# An antibody Fv against the helical face of HmoA

The surface our binder covers on HmoA, a heme-degrading monooxygenase from Listeriaceae, has two characters. A helical stretch is rich in lysine and arginine, and beside it lies a largely hydrophobic cleft between helices and strands. Every structure and outcome here comes from computed assessment of the interface, with nothing measured in an experiment.

Here is the target: MHIETVSIEFETENKEKMLQSVAHHREEMAEFEGFLGYEVWLKEGVRKSTVMNVSRWASKEQFTVWMKQHRDFHRKMKRTGGGGGSELVVTRQTGSYEMI

And here is our starting Fv: VH: QVQLVQSGAEVKKPGSSVKVSCKASGGNFRTYVIHWVRQAPGQGLEWMGEIEVADDITDYNQRFKGRVTITADESTSTAYMELSSLRSEDTAVYYCAREDLGGDYYVIDIWGQGTLVTVSS VL: DIVMTQTPLSLSVTPGQPASISCRSSQSLLDGLWRWFLHWYLQKPGQSPQLLIYEASNRASGVPDRFSGSGSGTDFTLKISRVEAEDVGVYYCMQDHQFPDTFGQGTKLEIK

Predicted structure:
Amino acid sequence: MHIETVSIEFETENKEKMLQSVAHHREEMAEFEGFLGYEVWLKEGVRKSTVMNVSRWASKEQFTVWMKQHRDFHRKMKRTGGGGGSELVVTRQTGSYEMI
Amino acid sequence: QVQLVQSGAEVKKPGSSVKVSCKASGGNFRTYVIHWVRQAPGQGLEWMGEIEVADDITDYNQRFKGRVTITADESTSTAYMELSSLRSEDTAVYYCAREDLGGDYYVIDIWGQGTLVTVSS
Amino acid sequence: DIVMTQTPLSLSVTPGQPASISCRSSQSLLDGLWRWFLHWYLQKPGQSPQLLIYEASNRASGVPDRFSGSGSGTDFTLKISRVEAEDVGVYYCMQDHQFPDTFGQGTKLEIK
């Protein structure tokens, strides 16, 4: 079992936007072959909050298929005037693991 | 082994045009995005534009507005960059570079050897 | 345009010592949760640029593990744990999040 994590620290005032983005990505991943589950852990602070996203996949290759399609969507958006980029200032850390 | 081989150095007069070629080998040219990046003597890197070969889609740095044309020929696996109305400040090494949309991750990962274009009167 | 600001612009390092190069973007280079549009290149003397790090933290094929990248929001760092003579050259960060793609000014690394 392959595990992909992303931890995002963000300004607490942007919590609603962040949780909407998390929910959207969870739904996108759930349609892909090899997706096994998704957990979100929230640490809410006064000024700064953190979401830890943990996705589980049958294989790294299946996660990679999802990532490639996400990349293709970005290229389409880049051409429409470079608009769709996030204005949120965030701190991001990622991890890749195999469950033993 | 994927390679990008560029045409040779050129000396041009102000007001003329230059067309640099970039021949790809060892991969699937149709899945490439070919980027053009220049470097003036002693200066940093400046992105000029790109072409997605499969769909013939170009995007240009507005700084070069109207002076740069990027094309690709699938039959010869060759991309071209033409810079018109040359000025002395266009003296630079011109690189082509590829991004492979058929690969696992999308980033410029292979560069041509560079083509020196000298613009002098 | 997204402005990429590198510091320092020049770095002189004794062989075997660590080096650190910073890159700051004028806008976030994150799209959604999973993608960073920040990459690092090395241009050795007389050579074309070569990819070192893609998406802030991933080493390109063949890049030694003494190179590492990290980032947060608009702040990114390239580290070399032990500088070797072959690491001499100019290091560039680059963003491909929005057109036009833009590079930092470059950081020249020299051996002291």

Numbering is sequential along each chain. Binder residues are labelled heavy or light, and unlabelled residues are the target's. At the start, acidic heavy-chain residues pair with R75 and R79, light D101 pairs with K78, and CDR-L1 reaches into the cleft. Each variant is built on the best design so far, the reference, and compared with it.

## CDR-L1 and the neighbouring helical face

We begin with light D31F, at an aspartate that only grazes H74. Predicted binding is improved, and this becomes the reference. The phenylalanine lies against H70, F73 and H74, an aromatic patch that probably suits a ring better than a carboxylate.

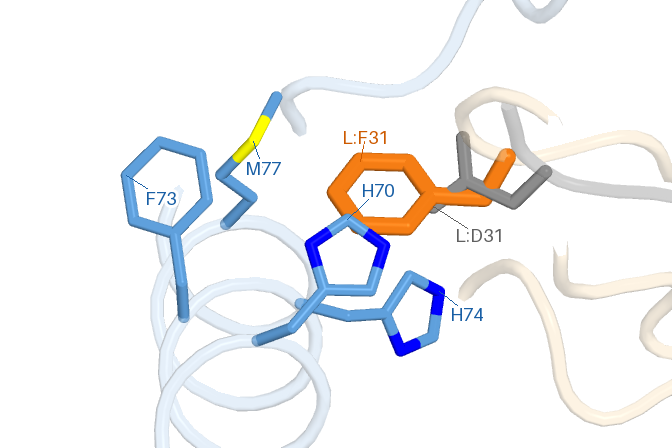
Light D31F beside H70, F73, H74 and M77, with the old side chain gray, the new one orange and target residues blue. Throughout, dashed lines are the polar contacts of just the one model drawn; the text counts only contacts that most of the models share.

Heavy V33I/Y106A changes a CDR-H1 valine that skims R75 and a CDR-H3 tyrosine resting on R71. Predicted binding is unchanged, so the reference stays. Isoleucine meets R75 more fully and alanine still reaches R71, so the effects may be small or may cancel.

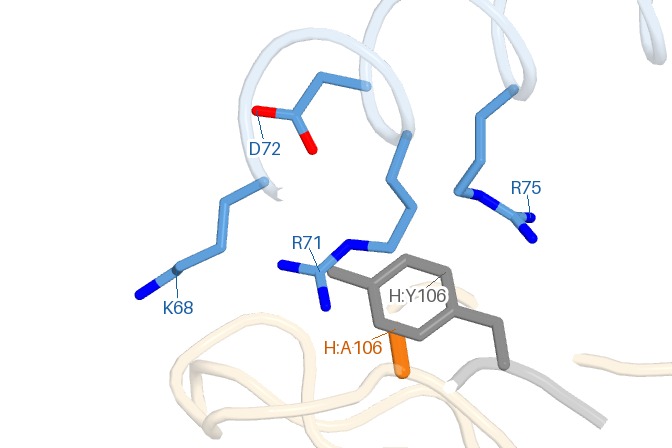
Heavy Y106A near K68, R71, D72 and R75.

Light F31P/W34F replaces the ring on the aromatic patch and a tryptophan that contacts E4, T5, V6, H25, M29 and W66 in the cleft. The variant scores below the reference. It has no reliable modelled pose, so contacts cannot tell us which mutation matters.

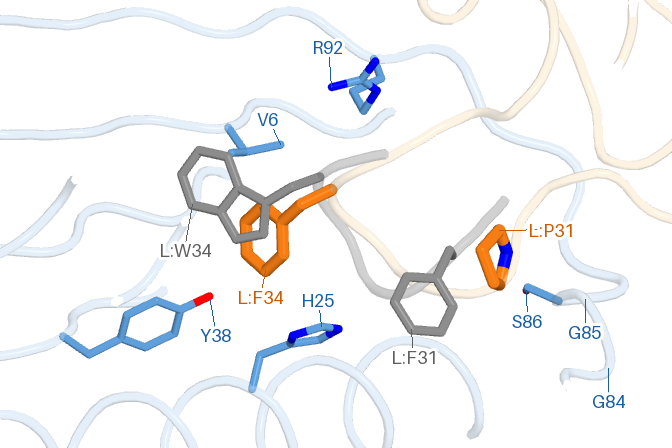
Light F31P/W34F with V6, H25, Y38, S86 and R92.

Light F37Q alters a framework phenylalanine lying against H74. It scores level with the reference and is set aside. Glutamine keeps that contact, suggesting a ring is optional here. Elsewhere, light E55 gains a salt bridge to R71, while light H97 loses a hydrogen bond to H74.

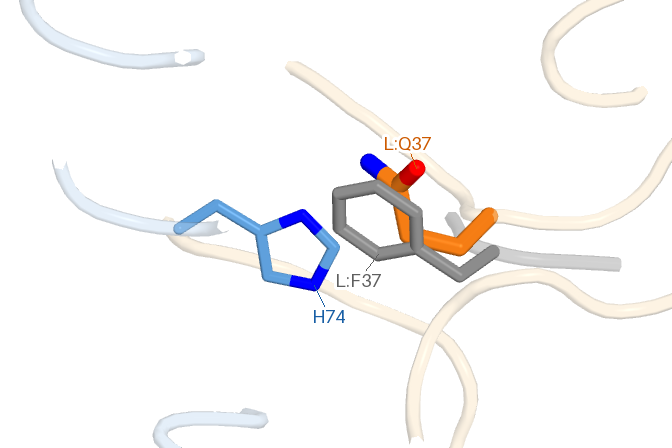
Light F37Q next to H74.

Now consider light W36Q/F99Y. The framework tryptophan covers V90 and R92, and the CDR-L3 phenylalanine lies along K78 and R79. Predicted affinity is higher, and we carry both mutations forward. Glutamine retains R92, tyrosine retains both its partners, and CDR-H3 gains backbone hydrogen bonds to K68 and R71. More polar side chains may suit these charged surroundings, though we cannot divide the credit.

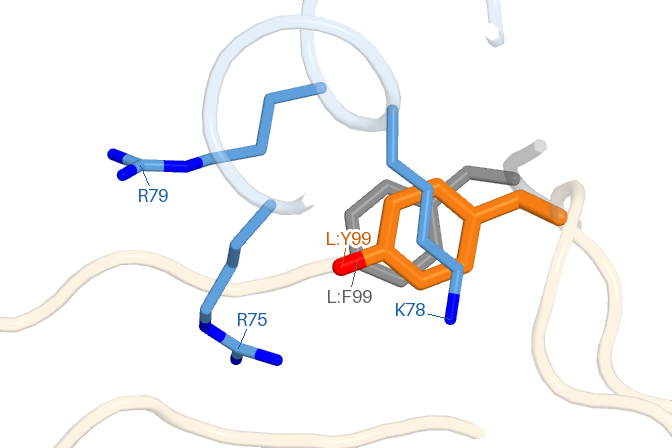
Light F99Y with R75, K78 and R79.

Light F31P, alone this time, removes a ring that now touches H70, F73, H74 and M77. This variant is predicted to bind more weakly. Proline reaches only H74, so the likely cost is leaving the patch uncovered, perhaps along with a constrained loop backbone.

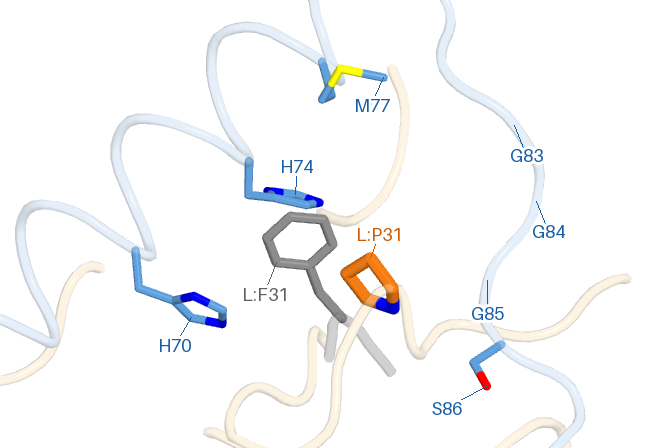
Light F31P near H70, H74, M77 and S86.

## The cleft and the basic side chains

Light L33F enlarges a leucine that sits among I8, S21, V22 and H25. Predicted affinity holds steady, and we keep leucine. The ring adds V6, M18 and N53 but gives up a backbone hydrogen bond to H25, possibly an even trade.

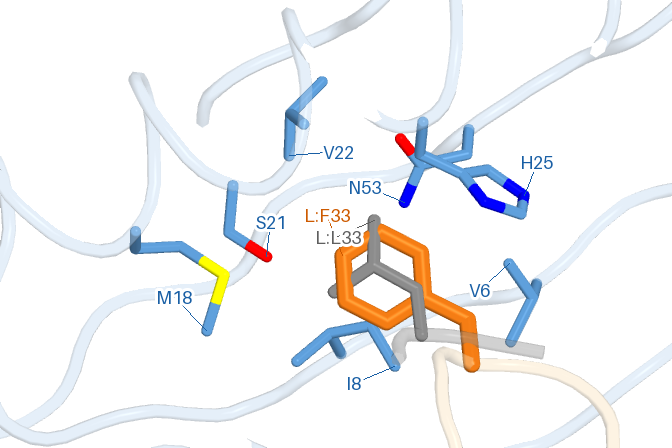
Light L33F among V6, I8, M18, V22, H25 and N53.

Heavy E52Q neutralizes a CDR-H2 glutamate that forms salt bridges with R75 and R79. The variant scores about the same as the reference, which stays. Glutamine hardly reaches either arginine, so these bridges seem dispensable, perhaps because other acidic residues remain nearby.

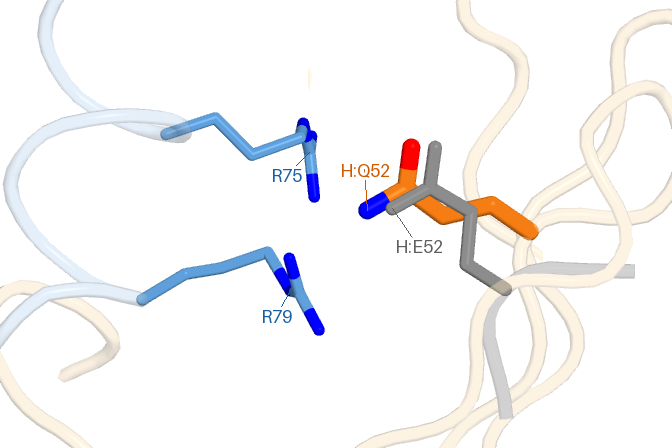
Heavy E52Q facing R75 and R79.

Light L33I moves the branch point of that leucine beside I8, S21, V22 and H25. Predicted binding is unchanged, and leucine remains. Isoleucine exchanges S21 and V22 for V6 and N53 while keeping both backbone hydrogen bonds. This part of the cleft apparently accepts several hydrophobic shapes.

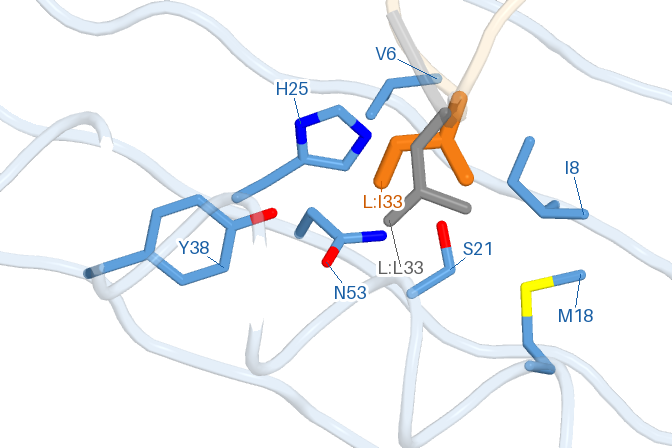
Light L33I among V6, I8, S21, H25 and N53.

In CDR-H3, heavy E99I/L101M replaces a glutamate paired with R71 and R75 and a leucine resting on R75. Predicted affinity is similar, so neither is kept. Isoleucine only brushes R75, and the methionine backbone hydrogen-bonds to K68. These salt bridges may do little more than repay the cost of taking charges out of water.

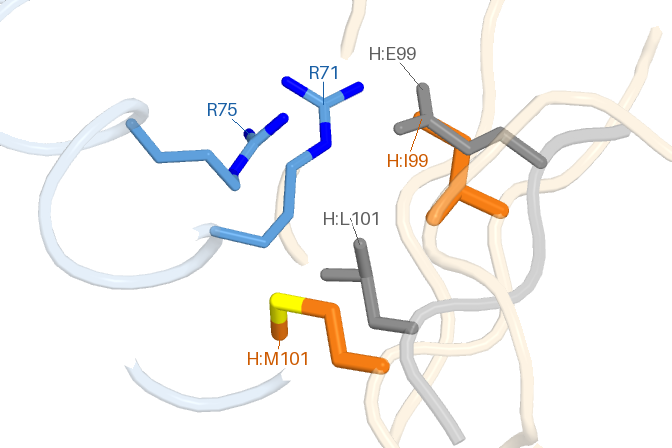
Heavy E99I/L101M beside R71 and R75.

Light F31R puts arginine in place of the ring covering H70, F73, H74 and M77. It scores far below the reference. No dependable pose emerges, but a positive charge plausibly fits poorly on an aromatic patch within an already basic stretch.

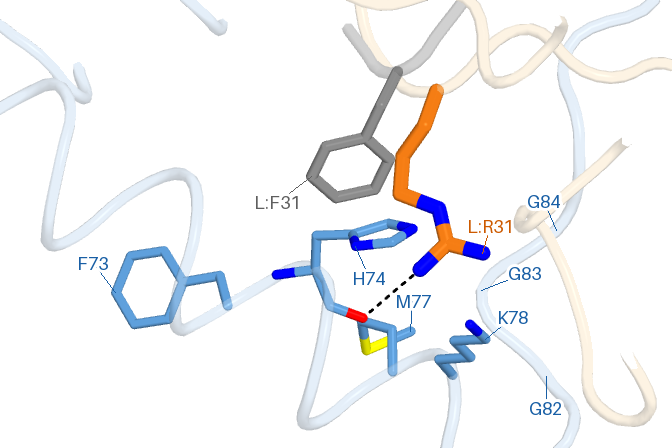
Light F31R near F73, H74, M77 and K78.

Heavy G102N/light D101L changes a CDR-H3 glycine at the edge of K68 and the CDR-L3 aspartate paired with K78. Predicted binding is greatly reduced, and the pose is too uncertain to read. Leucine cannot form the salt bridge, and asparagine may restrict the loop, so either could be responsible.

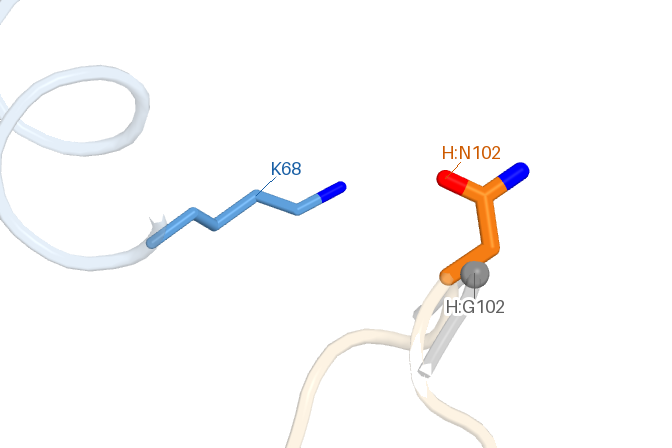
Heavy G102N near K68, with the variant laid onto the reference's pose.

Light L33F/Y99F combines changes to the cleft leucine, on I8, S21, V22 and H25, and the tyrosine along K78 and R79. It scores alongside the reference and is not adopted. Light F33 again reaches V6, M18 and N53, and light F99 keeps both basic partners, suggesting the hydroxyl matters little in this setting.

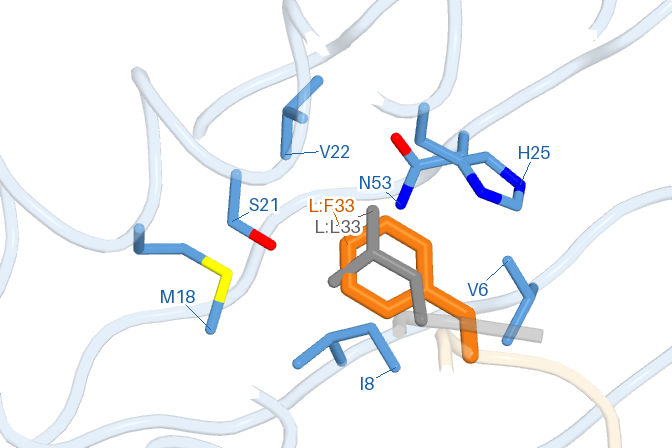
Light L33F with V6, I8, M18, V22, H25 and N53.

## Around the cleft and along CDR-L3

Light L30Q/R35L alters two CDR-L1 residues. The leucine touches R92. The arginine lies against M67, H70 and R71 and hydrogen-bonds to the M67 backbone, with its charge close to that of R71. This variant is predicted to bind much more tightly and becomes the reference.

Light Q30 contacts S86 and V89 and makes a backbone-to-backbone hydrogen bond with S86. Light L35 preserves the arginine's packing without its charge. Relief of repulsion and the new loop contact could both contribute, but neither is tested alone.

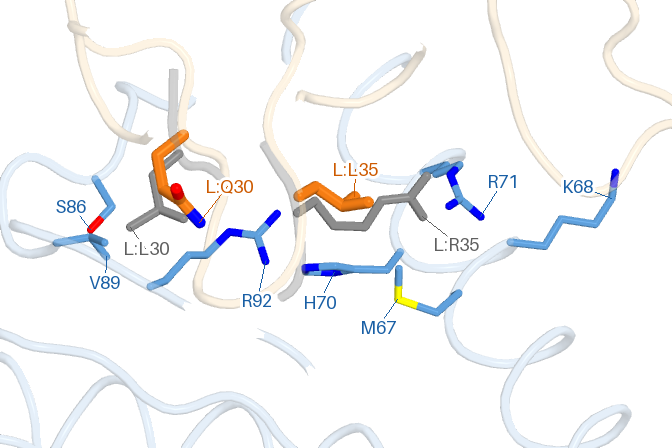
Light L30Q/R35L with M67, H70, R71, S86, V89 and R92.

Heavy D104E/light L35Y lengthens a CDR-H3 aspartate that touches T64 and bonds to R71 through its backbone, and enlarges the leucine on M67, H70 and R71. Predicted affinity is far lower. Glutamate finds no lasting contact, whereas tyrosine adds W66 and hydrogen bonds to H70 and the M67 backbone. A loosened CDR-H3 or crowding by the ring might outweigh those gains, but the contacts do not settle it.

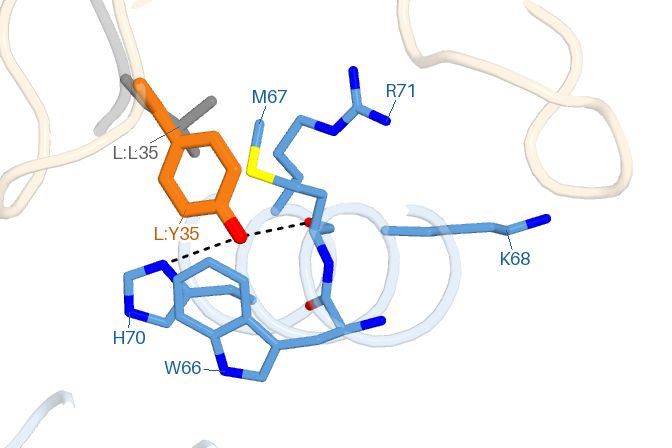
Light L35Y against W66, M67, H70 and R71.

Heavy G103Q/light W34Y replaces a glycine whose backbone bonds to K68 and the tryptophan now spanning E4, T5, V6, M29, F63, W66 and M67. Predicted binding is unchanged, and the reference stands. Glutamine keeps the backbone bond. Tyrosine loses E4 and T5 but gains H25 and a backbone hydrogen bond to R92, so it seems to fill the cleft adequately.

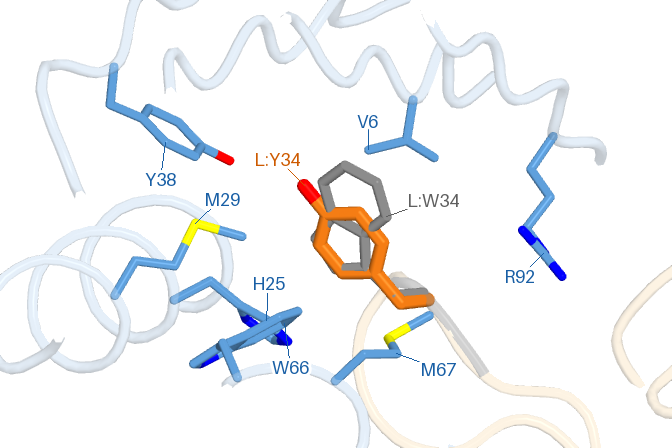
Light W34Y among V6, H25, M29, W66, M67 and R92.

In CDR-L3, light Q98Y/D101W changes a glutamine that just reaches K78 and the aspartate salt-bridged to it. The variant scores below the reference. Tyrosine finds G81, tryptophan has no stable partner, and light D96 loses its backbone bond to K78. Both variants that remove light D101 fare worse, which suggests its charge matters, although each carries a second mutation.

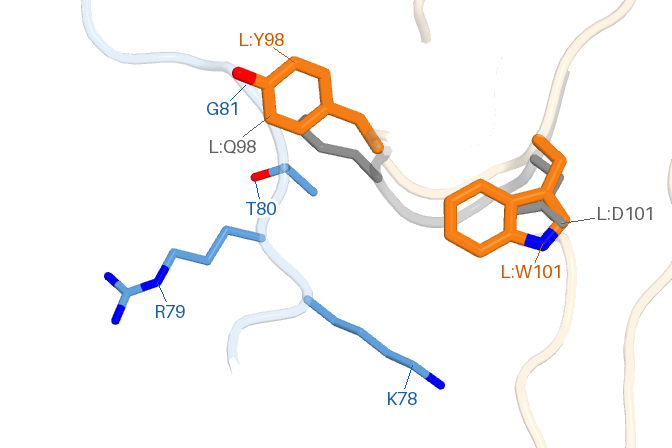
Light Q98Y/D101W near K78, R79, T80 and G81.

Light W34F/Y99F puts phenylalanine in place of both the cleft tryptophan, which stretches from E4 and V6 across to W66 and M67, and the tyrosine on K78. Predicted binding is reduced. Light F34 loses E4, T5 and F63 while gaining H25, and light F99 touches K78 and R79. Since light Y99F is tolerated in another pairing, the likelier cause is the smaller cleft ring, which misses the F63 contact that tyrosine keeps.

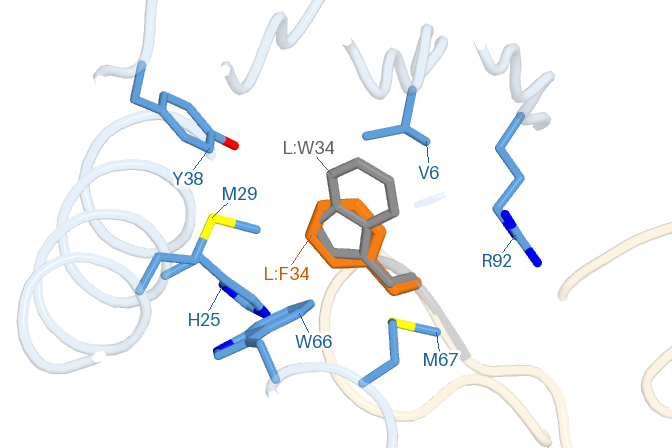
Light W34F among V6, H25, M29, W66, M67 and R92.

## The whole interface

The best design of the series carries light L30Q/D31F/R35L/W36Q/F99Y with an unchanged heavy chain. It is predicted to bind far more tightly than the start, with a confidently modelled interface.

Here is its sequence: VH: QVQLVQSGAEVKKPGSSVKVSCKASGGNFRTYVIHWVRQAPGQGLEWMGEIEVADDITDYNQRFKGRVTITADESTSTAYMELSSLRSEDTAVYYCAREDLGGDYYVIDIWGQGTLVTVSS VL: DIVMTQTPLSLSVTPGQPASISCRSSQSLQFGLWLQFLHWYLQKPGQSPQLLIYEASNRASGVPDRFSGSGSGTDFTLKISRVEAEDVGVYYCMQDHQYPDTFGQGTKLEIK

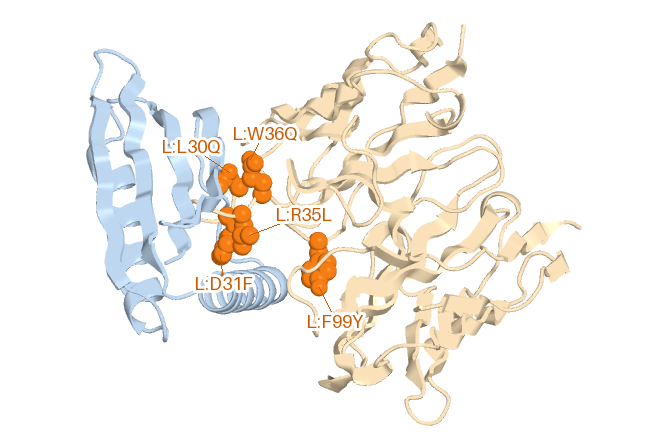
The whole complex, with the target pale blue, the binder pale orange and side chains that differ from the start as orange spheres.

So what does this target want? The predictions favor an interface carried largely by CDR-L1. The clearest preference is phenylalanine at light 31, covering H70, F73, H74 and M77. In the cleft, they favor tryptophan at light 34, with tyrosine apparently acceptable, and a hydrophobic residue at light 33, whether leucine, isoleucine or phenylalanine. Light Q30 with light L35, and light Q36 with light Y99, are favored as pairs.

Along the basic stretch, the predictions support keeping aspartate at light 101 opposite K78. The salt bridges from heavy E52 or heavy E99 look more expendable.

They argue against aspartate, proline and especially arginine at light 31. More tentatively, because the evidence comes from paired mutations, they disfavor phenylalanine at light 34, hydrophobic replacements at light 101, and either a positive charge or a bulky ring at light 35, beside R71.